The target was a DUF3253 domain-containing protein from Hyphomicrobiales, possibly a single domain of the full protein.

Its sequence: MADDALIETTLLDLVAERGAGKTVCPSEVARALGGPHPDGWGPLMQPVRRVAVRLAKAGRIAILRKGRPVDPDDFRGIYRLGPPASGPGSQSGV

The starting design, a 66-residue minibinder: QSFLAEQRQWAKDQGYDKNPDYDFLIYIVGHDLAKEYRAKGLTGVSKKAFTKEFQKRLKKAVKEAQ

Predicted starting complex, target first:
Amino acid sequence: MADDALIETTLLDLVAERGAGKTVCPSEVARALGGPHPDGWGPLMQPVRRVAVRLAKAGRIAILRKGRPVDPDDFRGIYRLGPPASGPGSQSGV
Amino acid sequence: QSFLAEQRQWAKDQGYDKNPDYDFLIYIVGHDLAKEYRAKGLTGVSKKAFTKEFQKRLKKAVKEAQ
Repeated sequence: MADDALIETTLLDLVAERGAGKTVCPSEVARALGGPHPDGWGPLMQPVRRVAVRLAKAGRIAILRKGRPVDPDDFRGIYRLGPPASGPGSQSGV
Repeated sequence: QSFLAEQRQWAKDQGYDKNPDYDFLIYIVGHDLAKEYRAKGLTGVSKKAFTKEFQKRLKKAVKEAQ
């Protein structure tokens, strides 16, 4: 089972590779770690969500629903992963 | 196989694999439906009934994701 550090690295790499203005599905992160069969990647979906929430709170990614950032502590359903809204310096805009 | 694997094959047969998110859609629809039934105490729901509702919701979710 992949640990949170490996999930984080994989997630950030996929978001960066996808590029600005584009998004990554959480199942892509899960498949990269657990393989293409649903029995391999399915159990990773909750850990991926946990890591995504942590990264979004740290300003390192955005969690998006229907193209809009969501509250990382209060969202349901389908979501996508993207770069933070204003890039690497976004933390300074408190 | 698992429910997720079975429904993935069904979804592929419907052409839903054209949606880049279909693995996630299958996962999240199933996850949310199971959570809803558990919260309502619906422990006696047959696999057939659950599957019918799952497929209805997946069809809607695929349409909305386009």

The site on the target combined helical residues, including P26, R31, P38, D39, W41, M45 and Q46, with the loop residues C25, G77, I78 and Y79 and the strand residue R80. It offered a largely nonpolar surface alongside several charged groups. The binder's first helix rested against target P38, while its second lay across target W41, M45 and I78.

All structures and binding effects described here were computed, not measured. Each mutant was built from the best design so far, called the parent, and compared with it.

The first mutant combined S2K and D21E, both in binder loops. S2 had hydrogen-bonded to target D39, while D21 had touched target C25 and formed a salt bridge with R80. The pair was predicted to destabilize the complex greatly, and no reliable binding pose emerged. Glutamate keeps the charge but reaches farther, which may have upset the salt bridge, though either change could have been responsible.

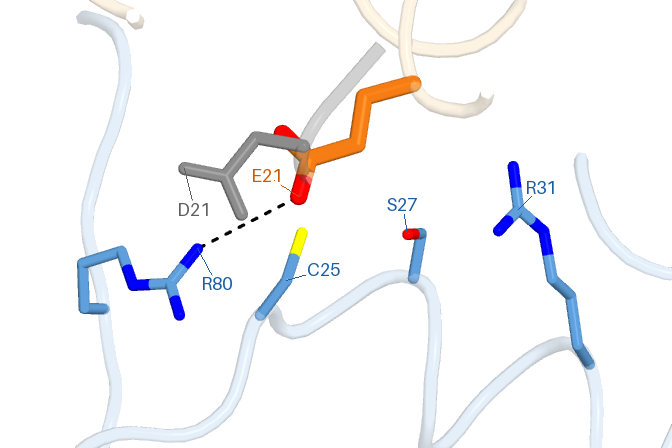
D21E near target C25, R31 and R80, with the old side chain in gray, the new one in orange and target residues in blue. Dashes in these pictures mark polar contacts in a single prediction; only those that persist from model to model count as bonds in the text.

L4F enlarged a first-helix leucine that had rested on target P38. The prediction was a much less stable complex, with the binder's placement uncertain. A rigid ring may have been too bulky there.

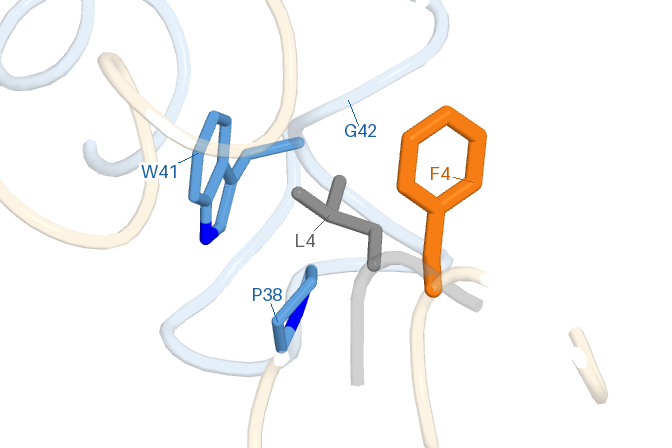
L4F beside target P38, W41 and G42.

Next came Q1T with Y27M. The binder's terminal Q1 had only grazed target D39, whereas Y27, in the second helix, had lain against target W41 and M45. Together they were predicted to be strongly destabilizing, leaving no dependable pose. Losing the tyrosine's broad face seemed the likelier cause, but it was not tested separately.

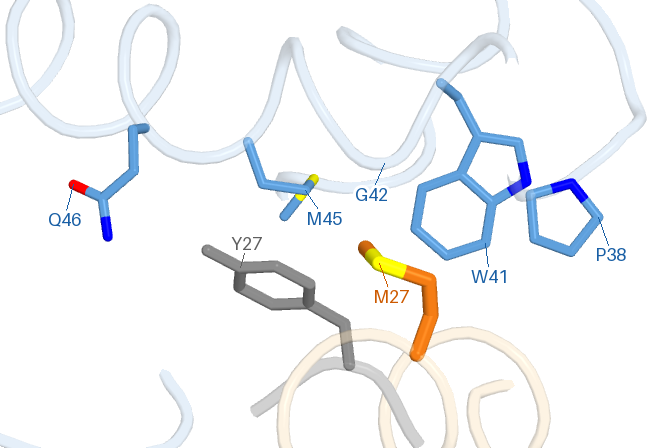
Y27M near target W41, M45 and Q46.

D23H and F24Y altered neighbors in the second helix. D23 had formed a salt bridge with target R31 and touched W41, and F24 had nestled among target C25, P26, M45, I78 and Y79. Predicted stability fell sharply, and the binder could not be placed with confidence. The lost charge, the added hydroxyl in a snug space, or both may have been to blame.

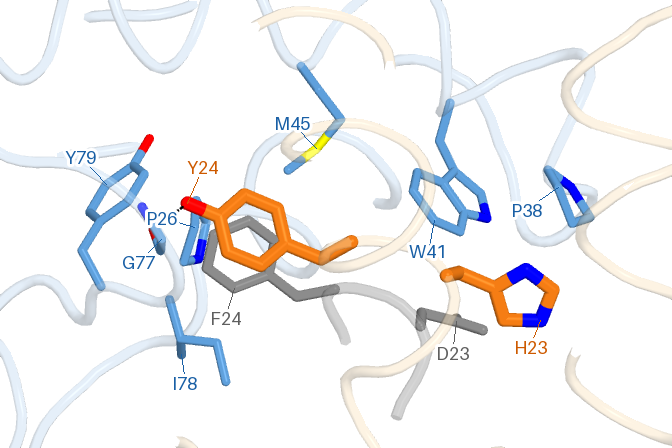
F24Y and D23H with target P26, W41, M45, I78 and Y79.

K47R exchanged one positive residue for another in the third helix, where the lysine had made no lasting target contact. The complex was predicted to be about as stable as before, so the parent stayed. Arginine did not engage the target either, which probably explained the indifference.

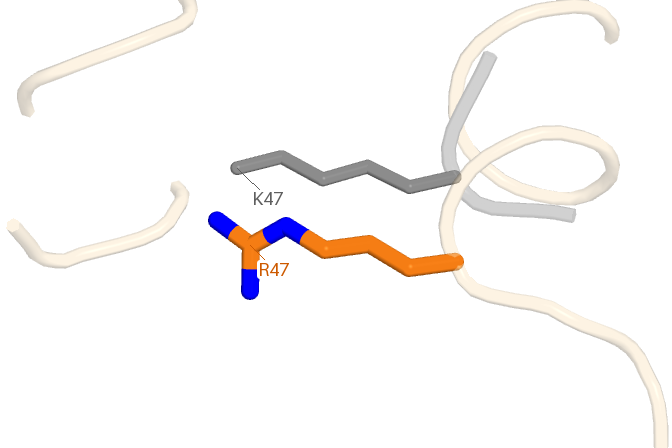
K47R, with no target residue close enough to show.

R8Y replaced a first-helix arginine that had leaned on target P38. This change was predicted to destabilize the complex. Without a trustworthy pose, the cause remained unclear.

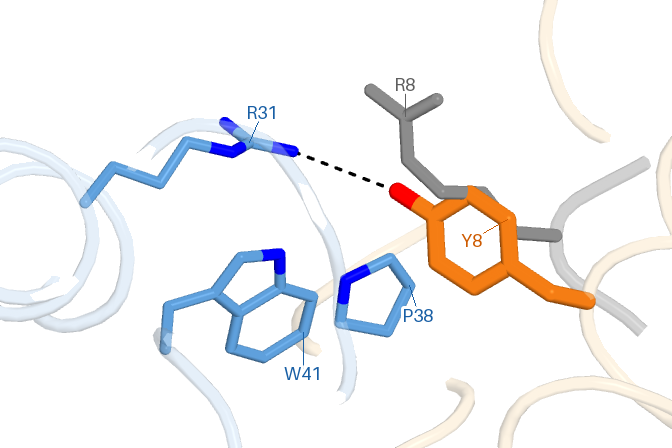
R8Y near target R31, P38 and W41.

F24Q and A34K arrived together in the second helix. F24 had sat among target C25, P26, M45, I78 and Y79, while A34 had no stable partner on the target. This mutant was predicted to stabilize the complex greatly and became the parent. Q24 kept contact with target C25, P26, M45 and I78 and hydrogen-bonded to the backbone of Y79, while K34 stayed unengaged. Elsewhere, binder Y27 lost contact with target W41, and binder H31 lost its hydrogen bond to target Q46. Glutamine plausibly satisfied a backbone polar group that a phenyl ring could only cover, although a contribution from A34K could not be excluded.

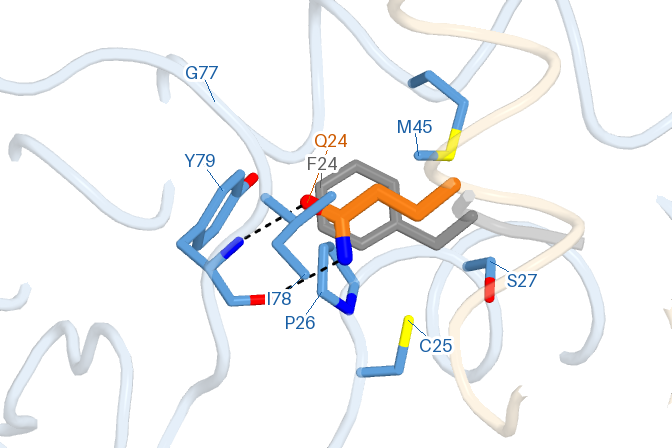
F24Q among target C25, P26, M45, I78 and Y79.

On this new parent, R8Y again replaced the arginine lying against target P38. The computed complex was destabilized. Y8 touched target P38 and W41 and hydrogen-bonded to R31, and binder D23 reached target S27, but binder A5 came away from target P38. The ring may have gained its contacts at some cost to how the first helix sat.

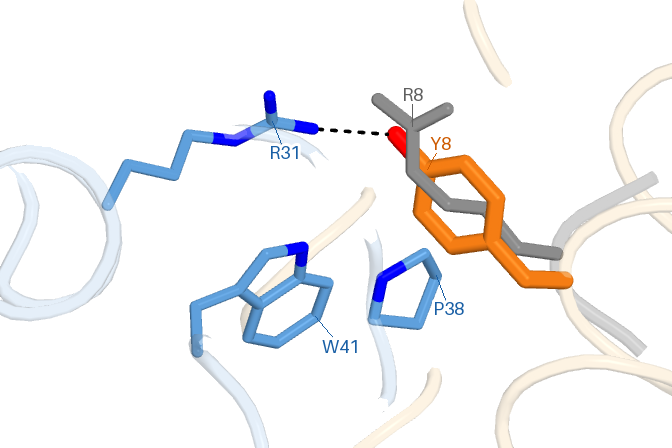
R8Y alongside target R31, P38 and W41.

Q1R was paired with A5G. Q1 had no persistent target contact in this parent, and A5, in the first helix, had pressed on target P38. The two were predicted to destabilize the complex. R1 found no partner, G5 only brushed the proline, and binder D21 lost contact with target I78. Glycine lacks alanine's methyl group and tends to loosen helices, making it the more natural suspect.

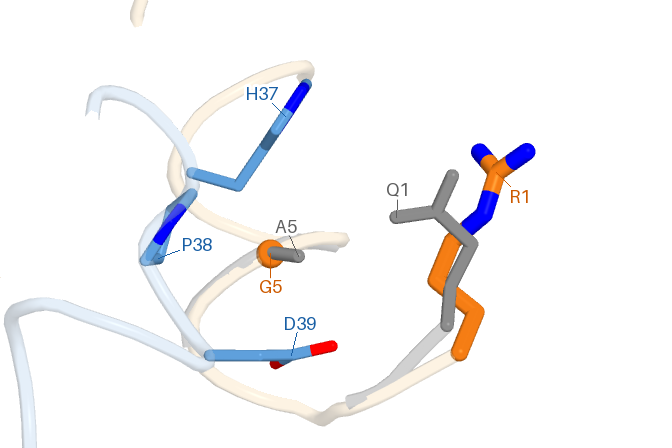
A5G and Q1R near target H37, P38 and D39.

L4F returned, with the leucine now touching both target P38 and W41. The outcome was a predicted loss of stability. F4 kept both contacts and added target G42, suggesting that touching more surface did not mean fitting it better.

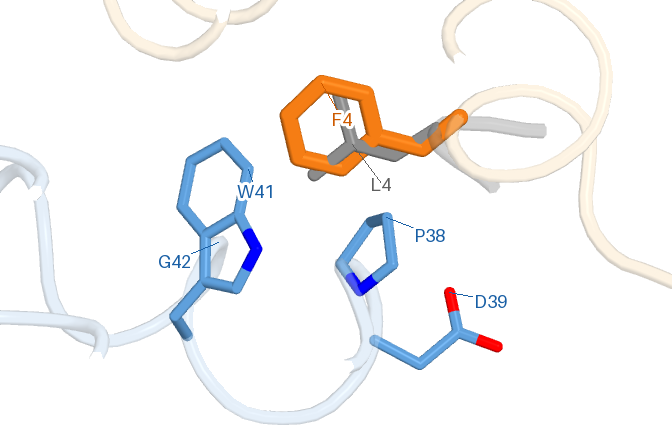
L4F with target P38, D39, W41 and G42.

S2E changed a loop serine that now only skimmed target D39. It was predicted to make the complex less stable. E2 made similarly faint contact, and bringing two negative charges close together may have been the cost.

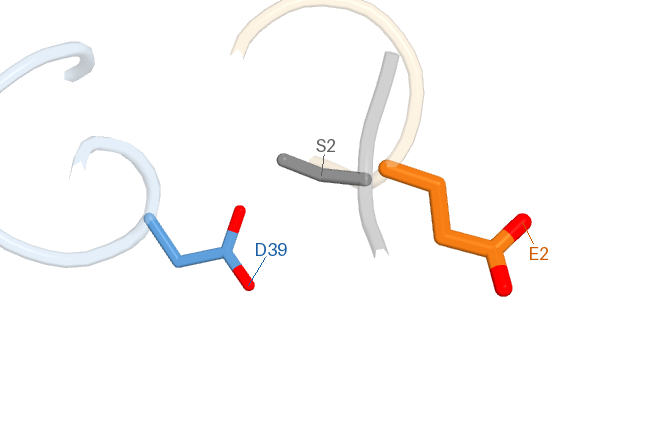
S2E beside target D39.

R8F put phenylalanine in place of the arginine on target P38. A large destabilization was predicted. F8 touched target P38 and W41, binder D23 hydrogen-bonded to target S27, and binder Y27 met target G42. However, binder L4, A5 and I28 lost their respective contacts with target W41, P38 and I78. The ring seemed to shift the interface, without a hydroxyl like tyrosine's to offer target R31 in compensation.

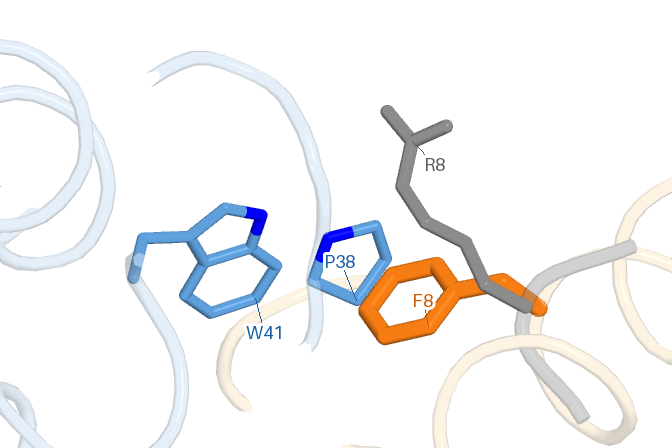
R8F against target P38 and W41.

Y22F removed a hydroxyl from a second-helix residue with no regular target contact. It was predicted to stabilize the complex and was carried forward. F22 also stayed off the target, so contacts did not explain the gain. Better packing within the binder was one possibility.

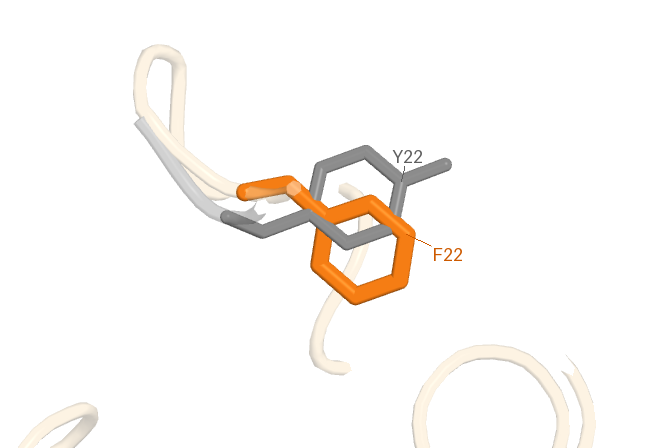
Y22F, with no target residue near enough to draw.

With F22 in place, R8Y once more replaced the arginine touching target P38. Predicted stability was essentially unchanged, and the parent was kept. Y8 again met target P38 and W41 and hydrogen-bonded to R31. Binder S2 gained a backbone hydrogen bond with target D39, while binder D23 and Q24 touched target S27 and Y79, respectively. Tyrosine's extra contacts apparently did no more than offset its cost, even in this setting.

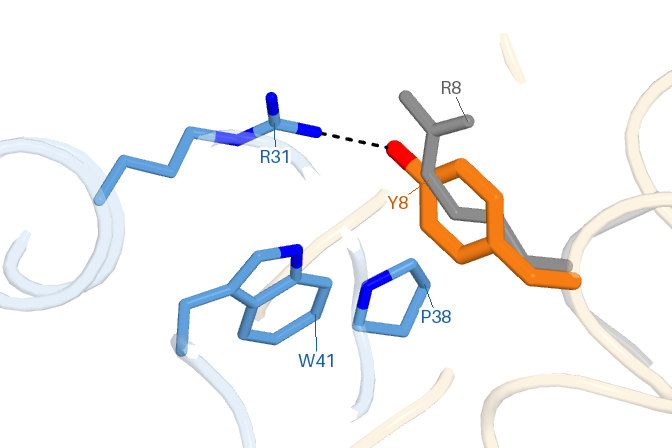
R8Y with target R31, P38 and W41.

I26V trimmed a second-helix isoleucine that had made no sustained contact with the target. The complex was predicted to gain stability, and this mutant became the parent. V26 made no such contact either, so any benefit was presumably indirect, perhaps through how the binder's helices settled together.

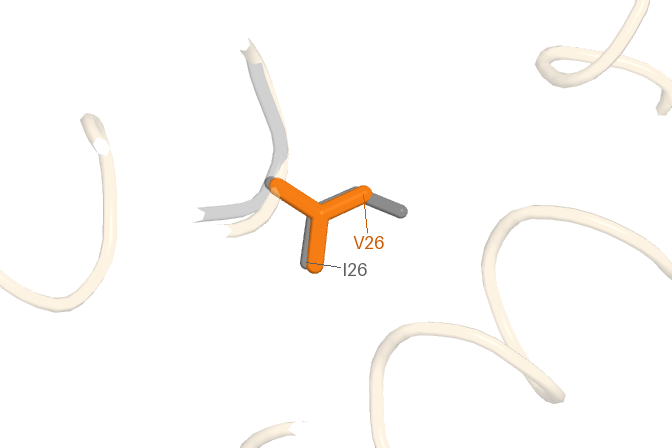
I26V, with no target residue within drawing range.

L4F was then tried on the V26 parent, whose leucine still lay on target P38 and W41. It was predicted to destabilize the complex severely. F4 touched the same residues, pointing to side-chain shape as the likely problem.

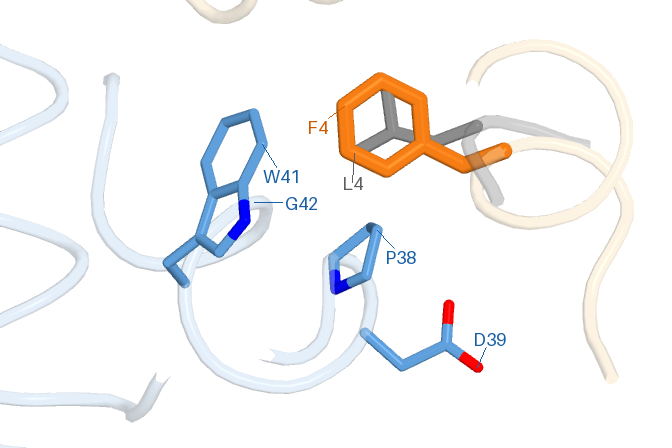
L4F near target P38, D39, W41 and G42.

Another mutant joined L4F to Y37F, changing both the leucine on target P38 and W41 and a second-helix tyrosine with no firm target contact. Computed stability dropped steeply. F4 touched target P38, W41 and G42, and F37 remained uninvolved. Given its showing alone, L4F could have accounted for the loss.

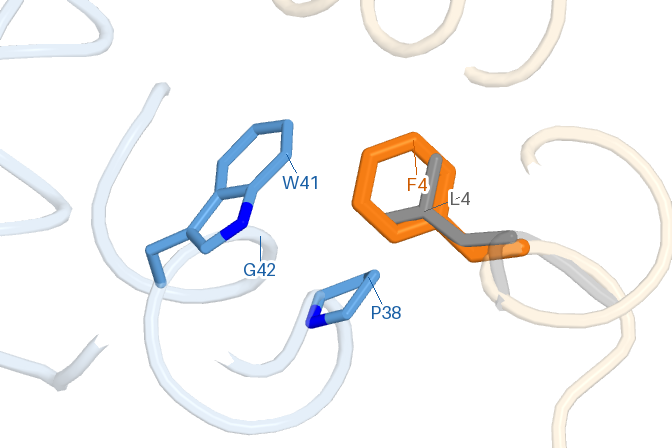
L4F next to target P38, W41 and G42.

D23N and Y27G both fell in the second helix. D23 had paired with target R31 and touched W41, while Y27 by now lay on target W41 and M45 and hydrogen-bonded to Q46. The changes were predicted to destabilize the complex heavily, and no convincing pose remained. Removing a charge and an entire aromatic side chain probably cost too much, though their shares could not be separated.

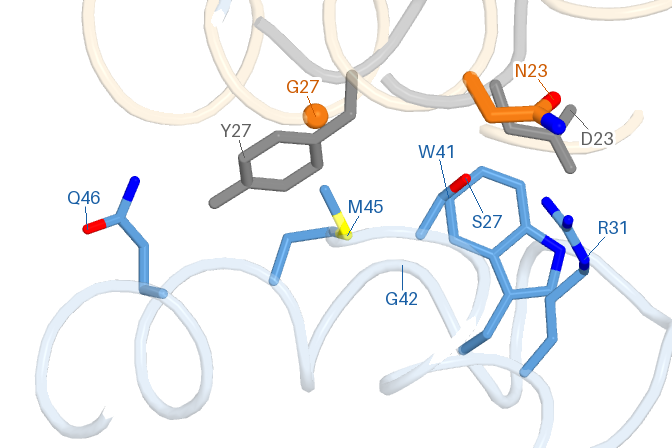
D23N and Y27G with target R31, W41, M45 and Q46.

D21L and D23S replaced two binder aspartates. D21 had formed a salt bridge with target R80 and touched I78, and D23 had done likewise with target R31 and W41. The modelled complex was far less stable, with no well-defined placement for the binder. Neither leucine nor serine can balance an arginine's charge, which likely mattered.

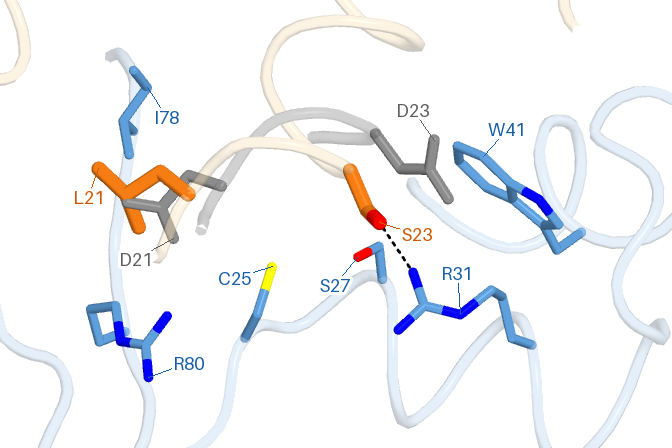
D23S and D21L near target R31, W41, I78 and R80.

The best design overall carried Y22F, F24Q, I26V and A34K. It was predicted to form a far more stable complex than the starting design, with a confidently modelled interface.

Its sequence: QSFLAEQRQWAKDQGYDKNPDFDQLVYIVGHDLKKEYRAKGLTGVSKKAFTKEFQKRLKKAVKEAQ

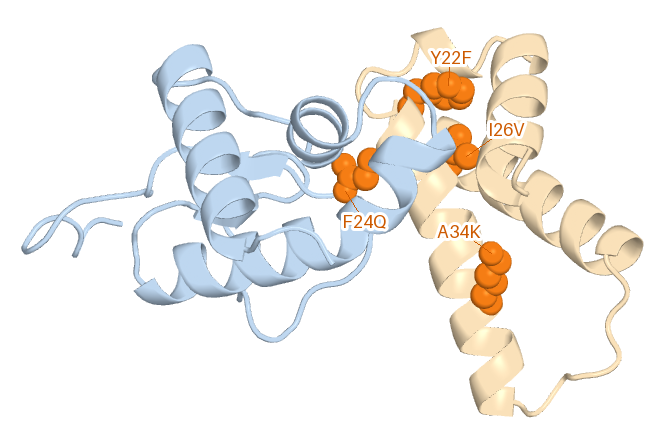
The final complex, with the target in pale blue, the binder in pale orange and side chains that differ from the start as orange spheres.

For this target, the predictions favored a second helix that covered nonpolar surface while satisfying the polar groups within it. Glutamine at binder position 24, introduced alongside K34, fitted among target C25, P26, M45 and I78 and bonded to the Y79 backbone. Tyrosine at 27 covered target W41 and M45 and reached Q46, while binder L25 and I28 supplied aliphatic contact with target I78. Aspartates at 21 and 23 paired with target R80 and R31, and every mutant that altered either fared much worse, although none isolated a single change.

Around target P38, the predictions favored leucine at binder position 4, alanine at 5 and arginine at 8, with serine at 2 beside target D39. Away from the interface, they preferred phenylalanine at 22 and valine at 26. The changes to avoid were phenylalanine at 4 or 8, glutamate at 2, and combinations that removed the aspartates, A5 or the Y27 ring. Tyrosine at 8 could add contacts, yet at best it broke even.